Q: What surface of the target does the binder cover? The target is a polymerase beta nucleotidyltransferase domain-containing protein from unclassified Candidatus Aminicenantes, possibly just one domain of it, and the binder is an antibody Fv.

Target sequence: MKKEIIKKIQEHLSLRKEILFAYLYGSFLEGKDFKDIDVGIYLDEEKLTRIDSIDYEITLSLSLQKEIKIPFDVKIINLAPLSFKYHVTLGYLLFCRDEAKREEFLCHTWMLYFDFLPAAKNYLKEVLYD

Starting binder: VH: QVQLVQSGAEVKKPGSSVKVSCKASGGTFFIYPISWVRQAPGQGLEWMGSIDPVLDTANYAQKFQGRVTITADESTSTAYMELSSLRSEDTAVYYCARLDYFFLEHWGQGTLVTVSS VL: DIQMTQSPSSVSASVGDRVTITCRASQGVLLYLNWYQQKPGKAPKLLIYAVSQLASGVPSRFSGSGSGTDFTLTISSLQPEDFATYYCQQGKSGITFGQGTKVEIK

Backbone model:
Amino acid sequence: MKKEIIKKIQEHLSLRKEILFAYLYGSFLEGKDFKDIDVGIYLDEEKLTRIDSIDYEITLSLSLQKEIKIPFDVKIINLAPLSFKYHVTLGYLLFCRDEAKREEFLCHTWMLYFDFLPAAKNYLKEVLYD
Amino acid sequence: QVQLVQSGAEVKKPGSSVKVSCKASGGTFFIYPISWVRQAPGQGLEWMGSIDPVLDTANYAQKFQGRVTITADESTSTAYMELSSLRSEDTAVYYCARLDYFFLEHWGQGTLVTVSS
Amino acid sequence: DIQMTQSPSSVSASVGDRVTITCRASQGVLLYLNWYQQKPGKAPKLLIYAVSQLASGVPSRFSGSGSGTDFTLTISSLQPEDFATYYCQQGKSGITFGQGTKVEIK
Repeated sequence: MKKEIIKKIQEHLSLRKEILFAYLYGSFLEGKDFKDIDVGIYLDEEKLTRIDSIDYEITLSLSLQKEIKIPFDVKIINLAPLSFKYHVTLGYLLFCRDEAKREEFLCHTWMLYFDFLPAAKNYLKEVLYD
Repeated sequence: QVQLVQSGAEVKKPGSSVKVSCKASGGTFFIYPISWVRQAPGQGLEWMGSIDPVLDTANYAQKFQGRVTITADESTSTAYMELSSLRSEDTAVYYCARLDYFFLEHWGQGTLVTVSS
Repeated sequence: DIQMTQSPSSVSASVGDRVTITCRASQGVLLYLNWYQQKPGKAPKLLIYAVSQLASGVPSRFSGSGSGTDFTLTISSLQPEDFATYYCQQGKSGITFGQGTKVEIK
């Protein structure tokens, strides 16, 4: 069941040349109970400058829902917050048409996240906790 | 807590085939590739191939292309490695391991395959 | 395709010694470089992933560093339980292990 859903998502997204790579993440991967399917997409940078990101996300989410009959939450990840980019890249790689760009994104995200994480945890303990 | 449990040791004659199983439990089987790595006595680790259980497609090391077949059964959370046309140099411990992104964090206990006449 | 060469092949060392193992890739592997420890009769155990990140439960005397094609595993103060064989592994293109480095008691 989930394998067939993943294959349909791959086919749907792969037809959109502006999407360079995409990840599946969130509760759909973690267990049997989920409300929607979370997808992170990386767009061609030239196309990103010419679109309304919110409209693109909503339109694609609805297009996927129409085909697959499950709610989708599509997010563009190009300029997303660091912790979000890290957690999305821990997901399942749906497809990739530009491996150099994907590697650049992943390495930059993971290296920054590893440098950031100890400092962020310490700051939060001092400000928000005991 | 992911656990990988492999089938028991086997003794085989040259020219035959062996099929080793690897059953996963305690985690999400269906999205993580399963890799097969062997180790001949006194030798290093040698990757044989991996299977993507979503796509049911396997990727093999060049050395083993044509002799190894890796499959997966999602309904039983079990991966299989079959090596054909066995030779004495195929005597080794065969490990399965789950590929988390690009590293192998969870390993099976190993299966000794002995090829002798 | 990507060959991994470890150096040295073996090290004789005493408890408390600093041990350094190097690994060279035939081409750049980005962050896709990992280290494993293996004791006789046991499956390998992940020590370090993504060049420098300690796997869960690994003591802080282990550290990893490097970039591009050249990487290093360091044991700052060798303990009795550290006598084992160590392997580097690249995950950028397929999977390739180094030939291993055996750390023995002198």

A: It covers a mostly helical surface. The heavy chain (HC) lies over the first helix at K3 and I6, and reaches L29, L90 and the strand residue Y92. The light chain (LC) follows a later helix from E103 to F114, where both chains meet W110. Binder residues always carry HC or LC here, unprefixed residues are the target's, and numbering is sequential along each chain, without an antibody numbering scheme. All structures and binding changes are computed predictions, unconfirmed by measurement.

Q: The first trial is LC Y32D, in CDR-L1. Is this variant predicted to bind worse than the starting design?

A: Yes, far worse. LC Y32 rests against L106, whereas the aspartate variant cannot be placed reliably on the target. Replacing a ring with a short, charged side chain probably removes hydrophobic cover, and may also repel nearby E103.

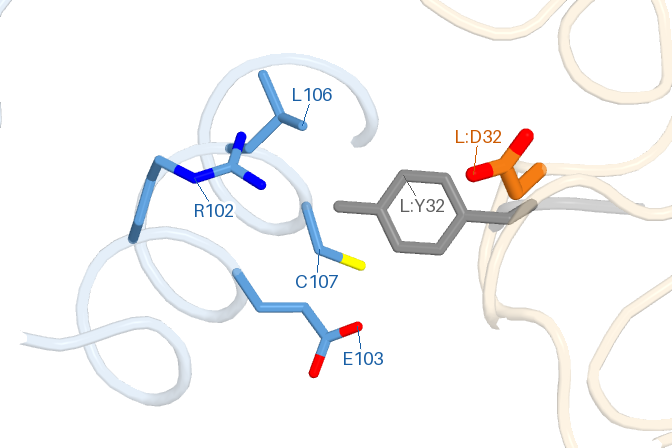
LC Y32D near target R102, E103, L106 and C107, with the old side chain gray, the new one orange and target residues blue. These views use one predicted model apiece and draw its polar contacts as dashes; some don't hold up in repeat predictions, and the text doesn't count them.

Q: Does HC V54D, in CDR-H2, bring about stronger predicted binding?

A: No, predicted binding weakens greatly. HC V54 sits against I6 and Y92, and with aspartate no dependable complex emerges. Burying a carboxylate against those side chains would mean shedding its water for little return. The starting design stays.

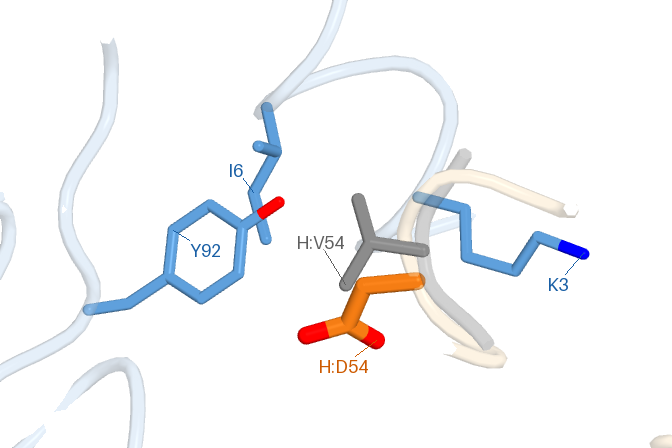
HC V54D, laid onto the earlier design's pose, with target K3, I6 and Y92.

Q: Next door is HC L55M. Does it favor or disfavor binding?

A: It favors binding in the predictions. HC L55 only grazes Q10 and Y92; methionine keeps those light contacts and also reaches K7. Elsewhere, LC Y32 gains contact with E103 and C107. A flexible, unbranched chain may settle more easily along the first helix, though the local change is subtle. This becomes the best design so far.

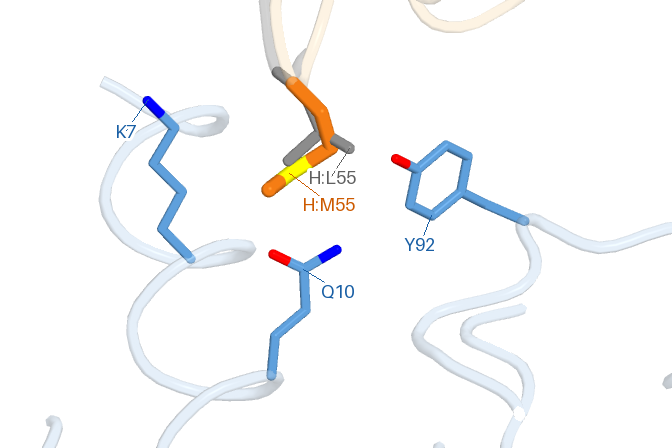
HC L55M beside target K7, Q10 and Y92.

Q: Is LC L31F, in CDR-L1, worse at binding than the best design so far?

A: Yes, it is predicted to be worse. In that design LC L31 touches L106 and C107, and phenylalanine adds W110. However, LC L30 loses C107, and LC Y32 loses E103 and L106. The ring seems to gain its contact at its neighbors' expense in this version of the loop, and the edit is dropped.

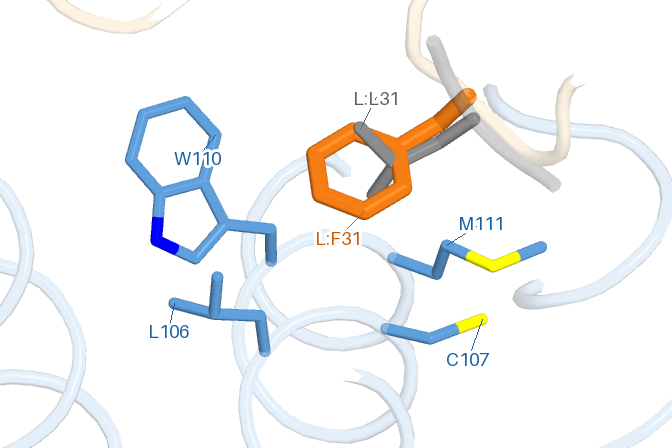
LC L31F among target L106, C107, W110 and M111.

Q: Does the framework edit LC Y49L strengthen binding?

A: No, modelled binding weakens. LC Y49 brushes F114, and leucine brushes both W110 and F114. The larger changes lie elsewhere. HC Y101 gives up its packing and backbone hydrogen bond at L90, instead bonding to R102 and touching L106. LC A50 gains W110, while LC Y32 loses E103. The tyrosine, which stays, may help hold the interface in register.

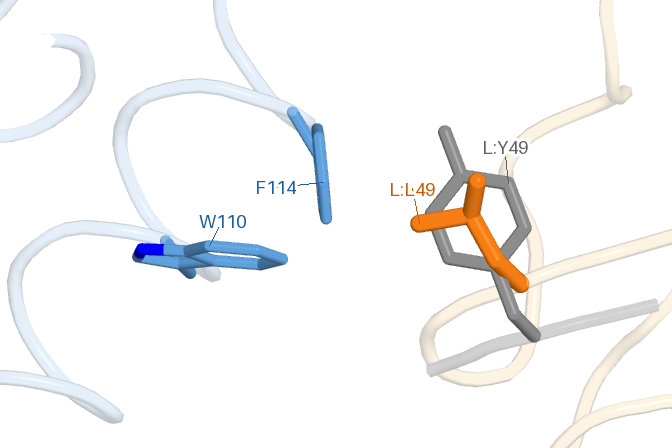
LC Y49L next to target W110 and F114.

Q: How does HC I31T together with LC L31F/Y32F affect binding?

A: The combination is predicted to favor it. In CDR-H1, HC T31 keeps the isoleucine's contact with L29 but releases Y92, against which HC D52 now packs. LC F31 extends beyond L106 and C107 to W110 and M111. LC F32 holds E103 and L106, though it lets go of C107.

Since LC L31F alone scores as a loss in the predictions, its setting evidently matters. Perhaps removing the neighboring hydroxyl lets both rings fit, but this trial cannot divide the credit. All three edits join HC L55M in the best design so far.

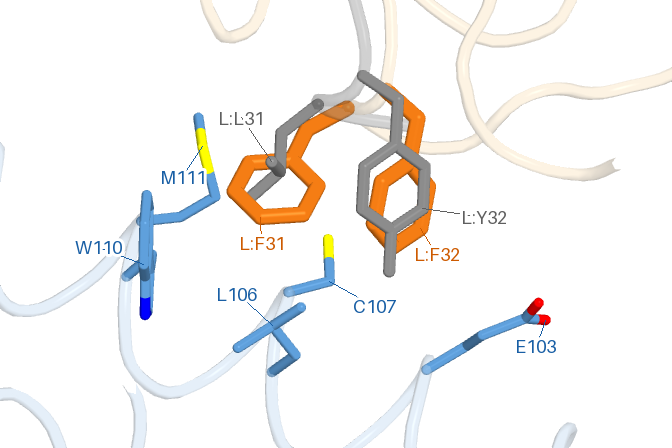
LC L31F/Y32F against target E103, L106, C107, W110 and M111.

Q: Is HC T31I/Y101V/F102L a poorer binder than that design?

A: Yes, according to the prediction. HC I31 regains Y92 alongside L29. In CDR-H3, HC V101 still touches L90 and W110 but cannot make the tyrosine's hydrogen bond to the L90 backbone, and HC L102 keeps the contact with W110. The missing bond and smaller side chains are plausible costs, though no edit is isolated. None is kept.

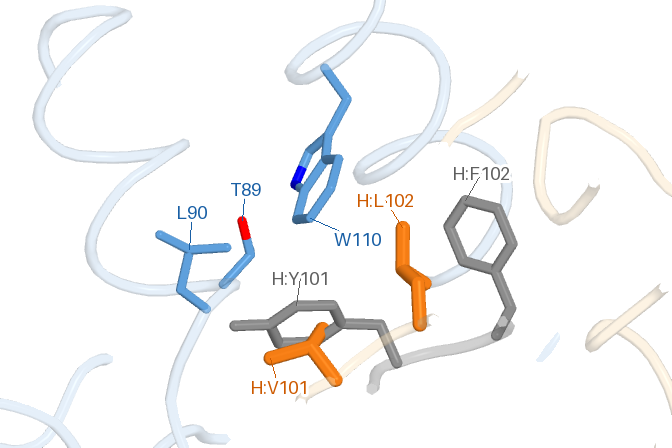
HC Y101V/F102L near target T89, L90 and W110.

Q: Does HC M55F lead to stronger binding?

A: No, computed binding is much weaker. HC M55 lies along K7 and Q10, and the phenylalanine variant has no trustworthy placement. A rigid ring may be harder to accommodate here than a flexible chain, but without a reliable structure that remains a guess. Methionine stays.

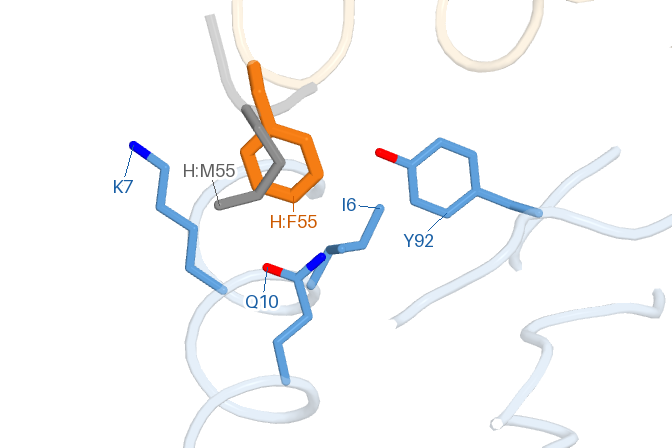
HC M55F with target I6, K7, Q10 and Y92.

Q: Does LC L30K, in CDR-L1, help or hinder binding?

A: It is expected to help. Leucine and lysine both lie against E103, and no new salt bridge appears, so the contacts alone do not explain the gain. A positive charge plausibly suits the acidic stretch at E103 and E104, while lysine's hydrocarbon stem preserves the packing. The edit enters the best design so far.

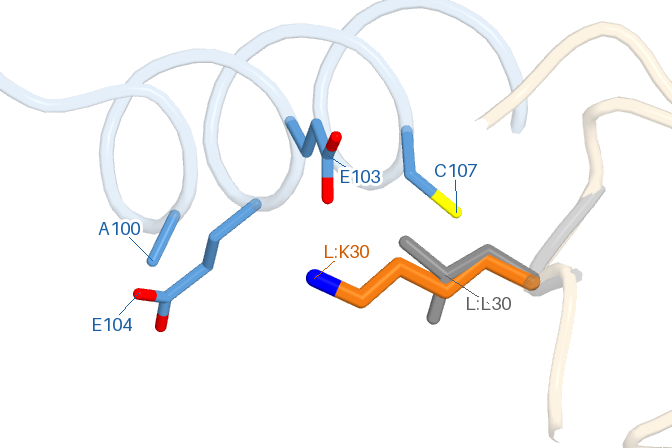
LC L30K near target A100, E103, E104 and C107.

Q: Is HC T28A, in CDR-H1, any worse at binding?

A: No, the two are predicted to be comparable. HC T28 just skims L29 and E30, and alanine makes no lasting contact. This peripheral position seems to contribute little, and the threonine is retained.

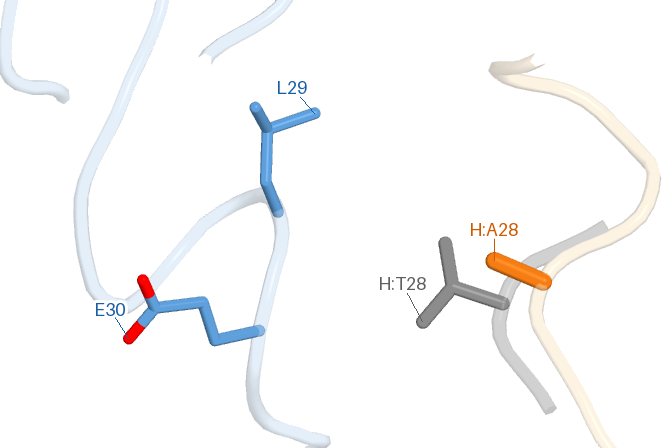
HC T28A beside target L29 and E30.

Q: Does HC F30L/M55F/Y101R improve on the best design so far?

A: No, predicted binding weakens. HC F30 has no persistent contact in that design, whereas leucine reaches K2 and K3. HC F55 touches K7, Q10 and Y92, where methionine now touches only K7, so a ring can be placed here in this setting. HC R101 retains the tyrosine's packing on L90 and W110 and its backbone hydrogen bond. LC K30 and LC F32 gain C107, but the framework residue HC E74 loses its salt bridge to K3.

The added contacts bring no predicted benefit, and the loss cannot be pinned on one edit. The set is discarded.

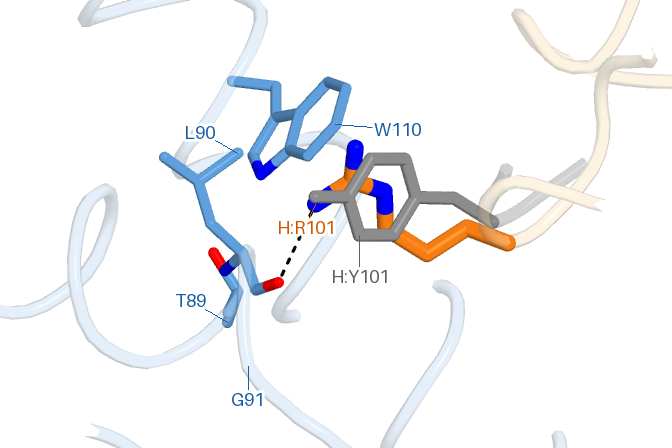
HC Y101R, one edit of this trial, with target T89, L90, G91 and W110.

Q: What does HC Y101R do to binding on its own?

A: It strongly disfavors binding in the model. Arginine again keeps the L90 backbone bond and the packing on L90 and W110, and LC K30 and LC F32 again gain C107. The contacts explain neither the drop nor why the preceding combination suffers less. A charged group may be a poor substitute for an aromatic face between two hydrophobic residues. Tyrosine remains.

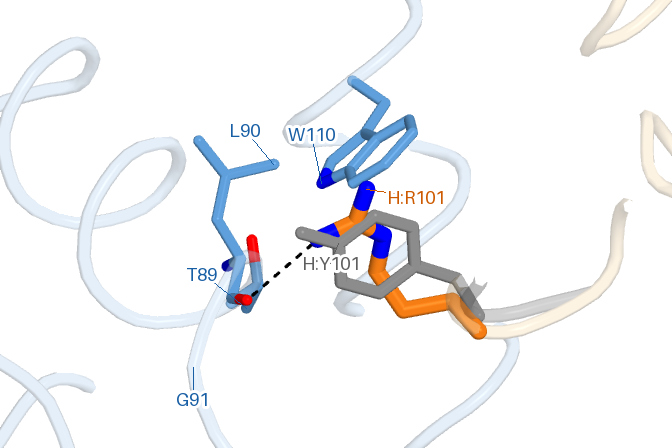
HC Y101R alone, near target T89, L90, G91 and W110.

Q: Is HC T31I/V54F with LC Y49R worse at binding than the best design so far?

A: Yes, far worse by prediction. HC I31 adds Y92 to L29. HC F54 keeps the valine's I6 and Y92, adds K3 and K7, and forms a backbone hydrogen bond with K3. HC F103 also gains W110. LC R49, however, loses the tyrosine's packing on F114 and finds no stable partner. That loss or crowding at the first helix could be responsible, but the edits are not separated. None carries forward.

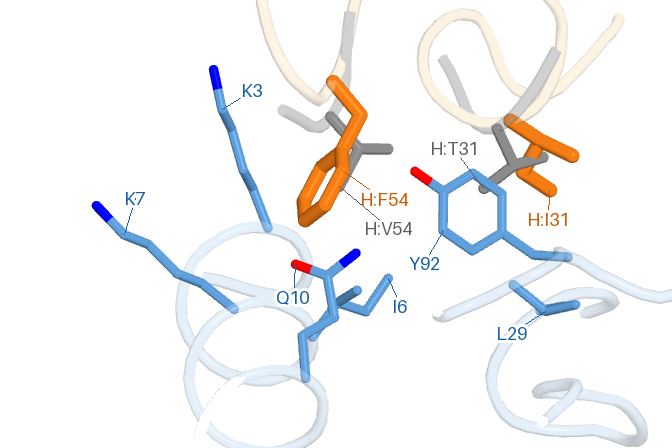
HC T31I/V54F with target K3, I6, K7, L29 and Y92.

Q: Does LC F31V produce tighter binding?

A: No, it is predicted to be much weaker. LC F31 spans L106, C107, W110 and M111, while valine scarcely reaches C107. LC K30 and LC F32 pick up C107, but LC K92, in CDR-L3, loses its packing on E103. Valine appears too short to cover this hydrophobic patch, so the ring stays.

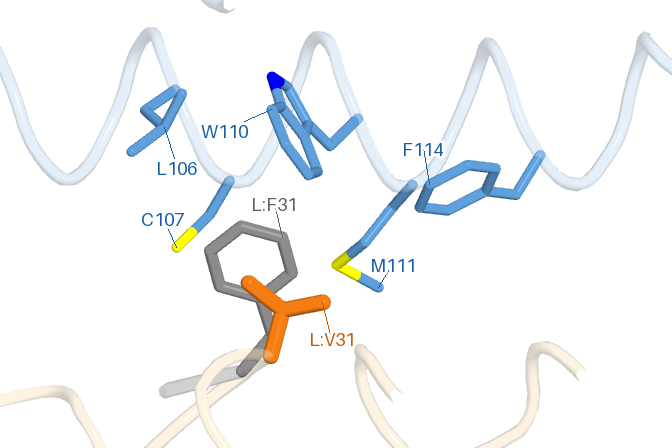
LC F31V facing target L106, C107, W110, M111 and F114.

Q: Does HC P53H/V54G with LC F31R favor binding or disfavor it?

A: It heavily disfavors predicted binding. Beforehand, the HC P53 backbone bonds to K3, HC V54 covers I6 and Y92, and LC F31 covers its hydrophobic patch. Afterward, no credible complex is found. The edits could loosen CDR-H2, remove packing and put a charge against nonpolar residues, in unknown proportions. All are set aside.

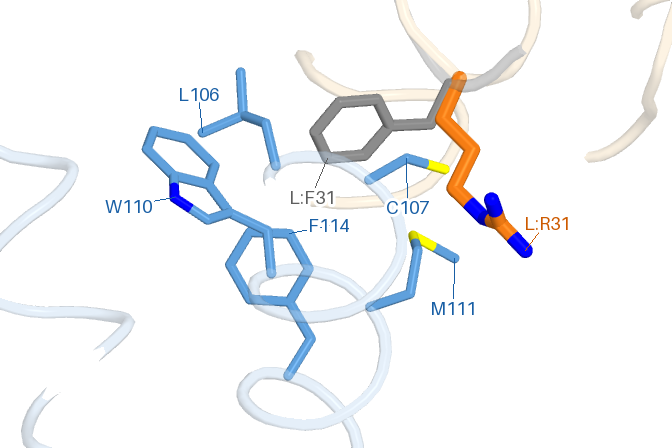
LC F31R, laid onto the earlier design's pose, with target L106, C107, W110, M111 and F114.

Q: Is LC F32L worse at binding than the best design so far?

A: Yes, the predicted loss is large. LC F32 presses on E103 and L106, whereas leucine has no consistent target contact. HC Y101 trades its packing and hydrogen bond at L90 for contact with L106, and HC E74 loses its salt bridge to K3. Such distant changes suggest the binder shifts. With aspartate also faring badly, this position seems to need a ring, and phenylalanine stays.

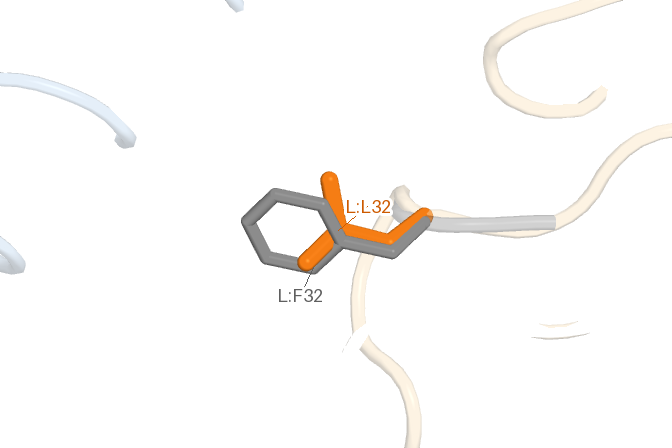
LC F32L, with the old binder laid onto the new pose and no target residue close enough to be drawn.

Q: Which design is best overall?

A: The one carrying HC I31T/L55M and LC L30K/L31F/Y32F. It is predicted to bind far better than the start, and its interface is modelled with confidence.

Final binder: VH: QVQLVQSGAEVKKPGSSVKVSCKASGGTFFTYPISWVRQAPGQGLEWMGSIDPVMDTANYAQKFQGRVTITADESTSTAYMELSSLRSEDTAVYYCARLDYFFLEHWGQGTLVTVSS VL: DIQMTQSPSSVSASVGDRVTITCRASQGVKFFLNWYQQKPGKAPKLLIYAVSQLASGVPSRFSGSGSGTDFTLTISSLQPEDFATYYCQQGKSGITFGQGTKVEIK

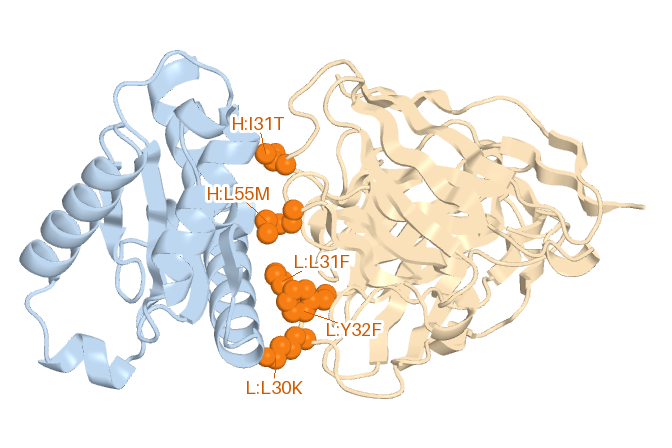
The whole final complex, with the target pale blue, the binder pale orange and side chains that differ from the start as orange spheres.

Q: What does this target want from a binder?

A: The predictions favor aromatic cover along the later helix: LC F31 paired with LC F32 over L106 to M111, and LC Y49 by F114. They favor HC Y101 between L90 and W110, bonded to the L90 backbone, with HC F102 alongside. At the first helix they favor compact, hydrophobic HC V54 and flexible HC M55.

Charge appears best placed opposite charge, with LC K30 and LC K92 by E103, and HC D56 and HC E74 by K3, although only LC K30 is tested directly. The predictions argue against charges at HC 54, HC 101 or LC 32, against shrinking the CDR-L1 rings of this design, and against phenylalanine at HC 55. They also warn against judging an edit by added contacts alone, since its effect can depend on the rest of the binder.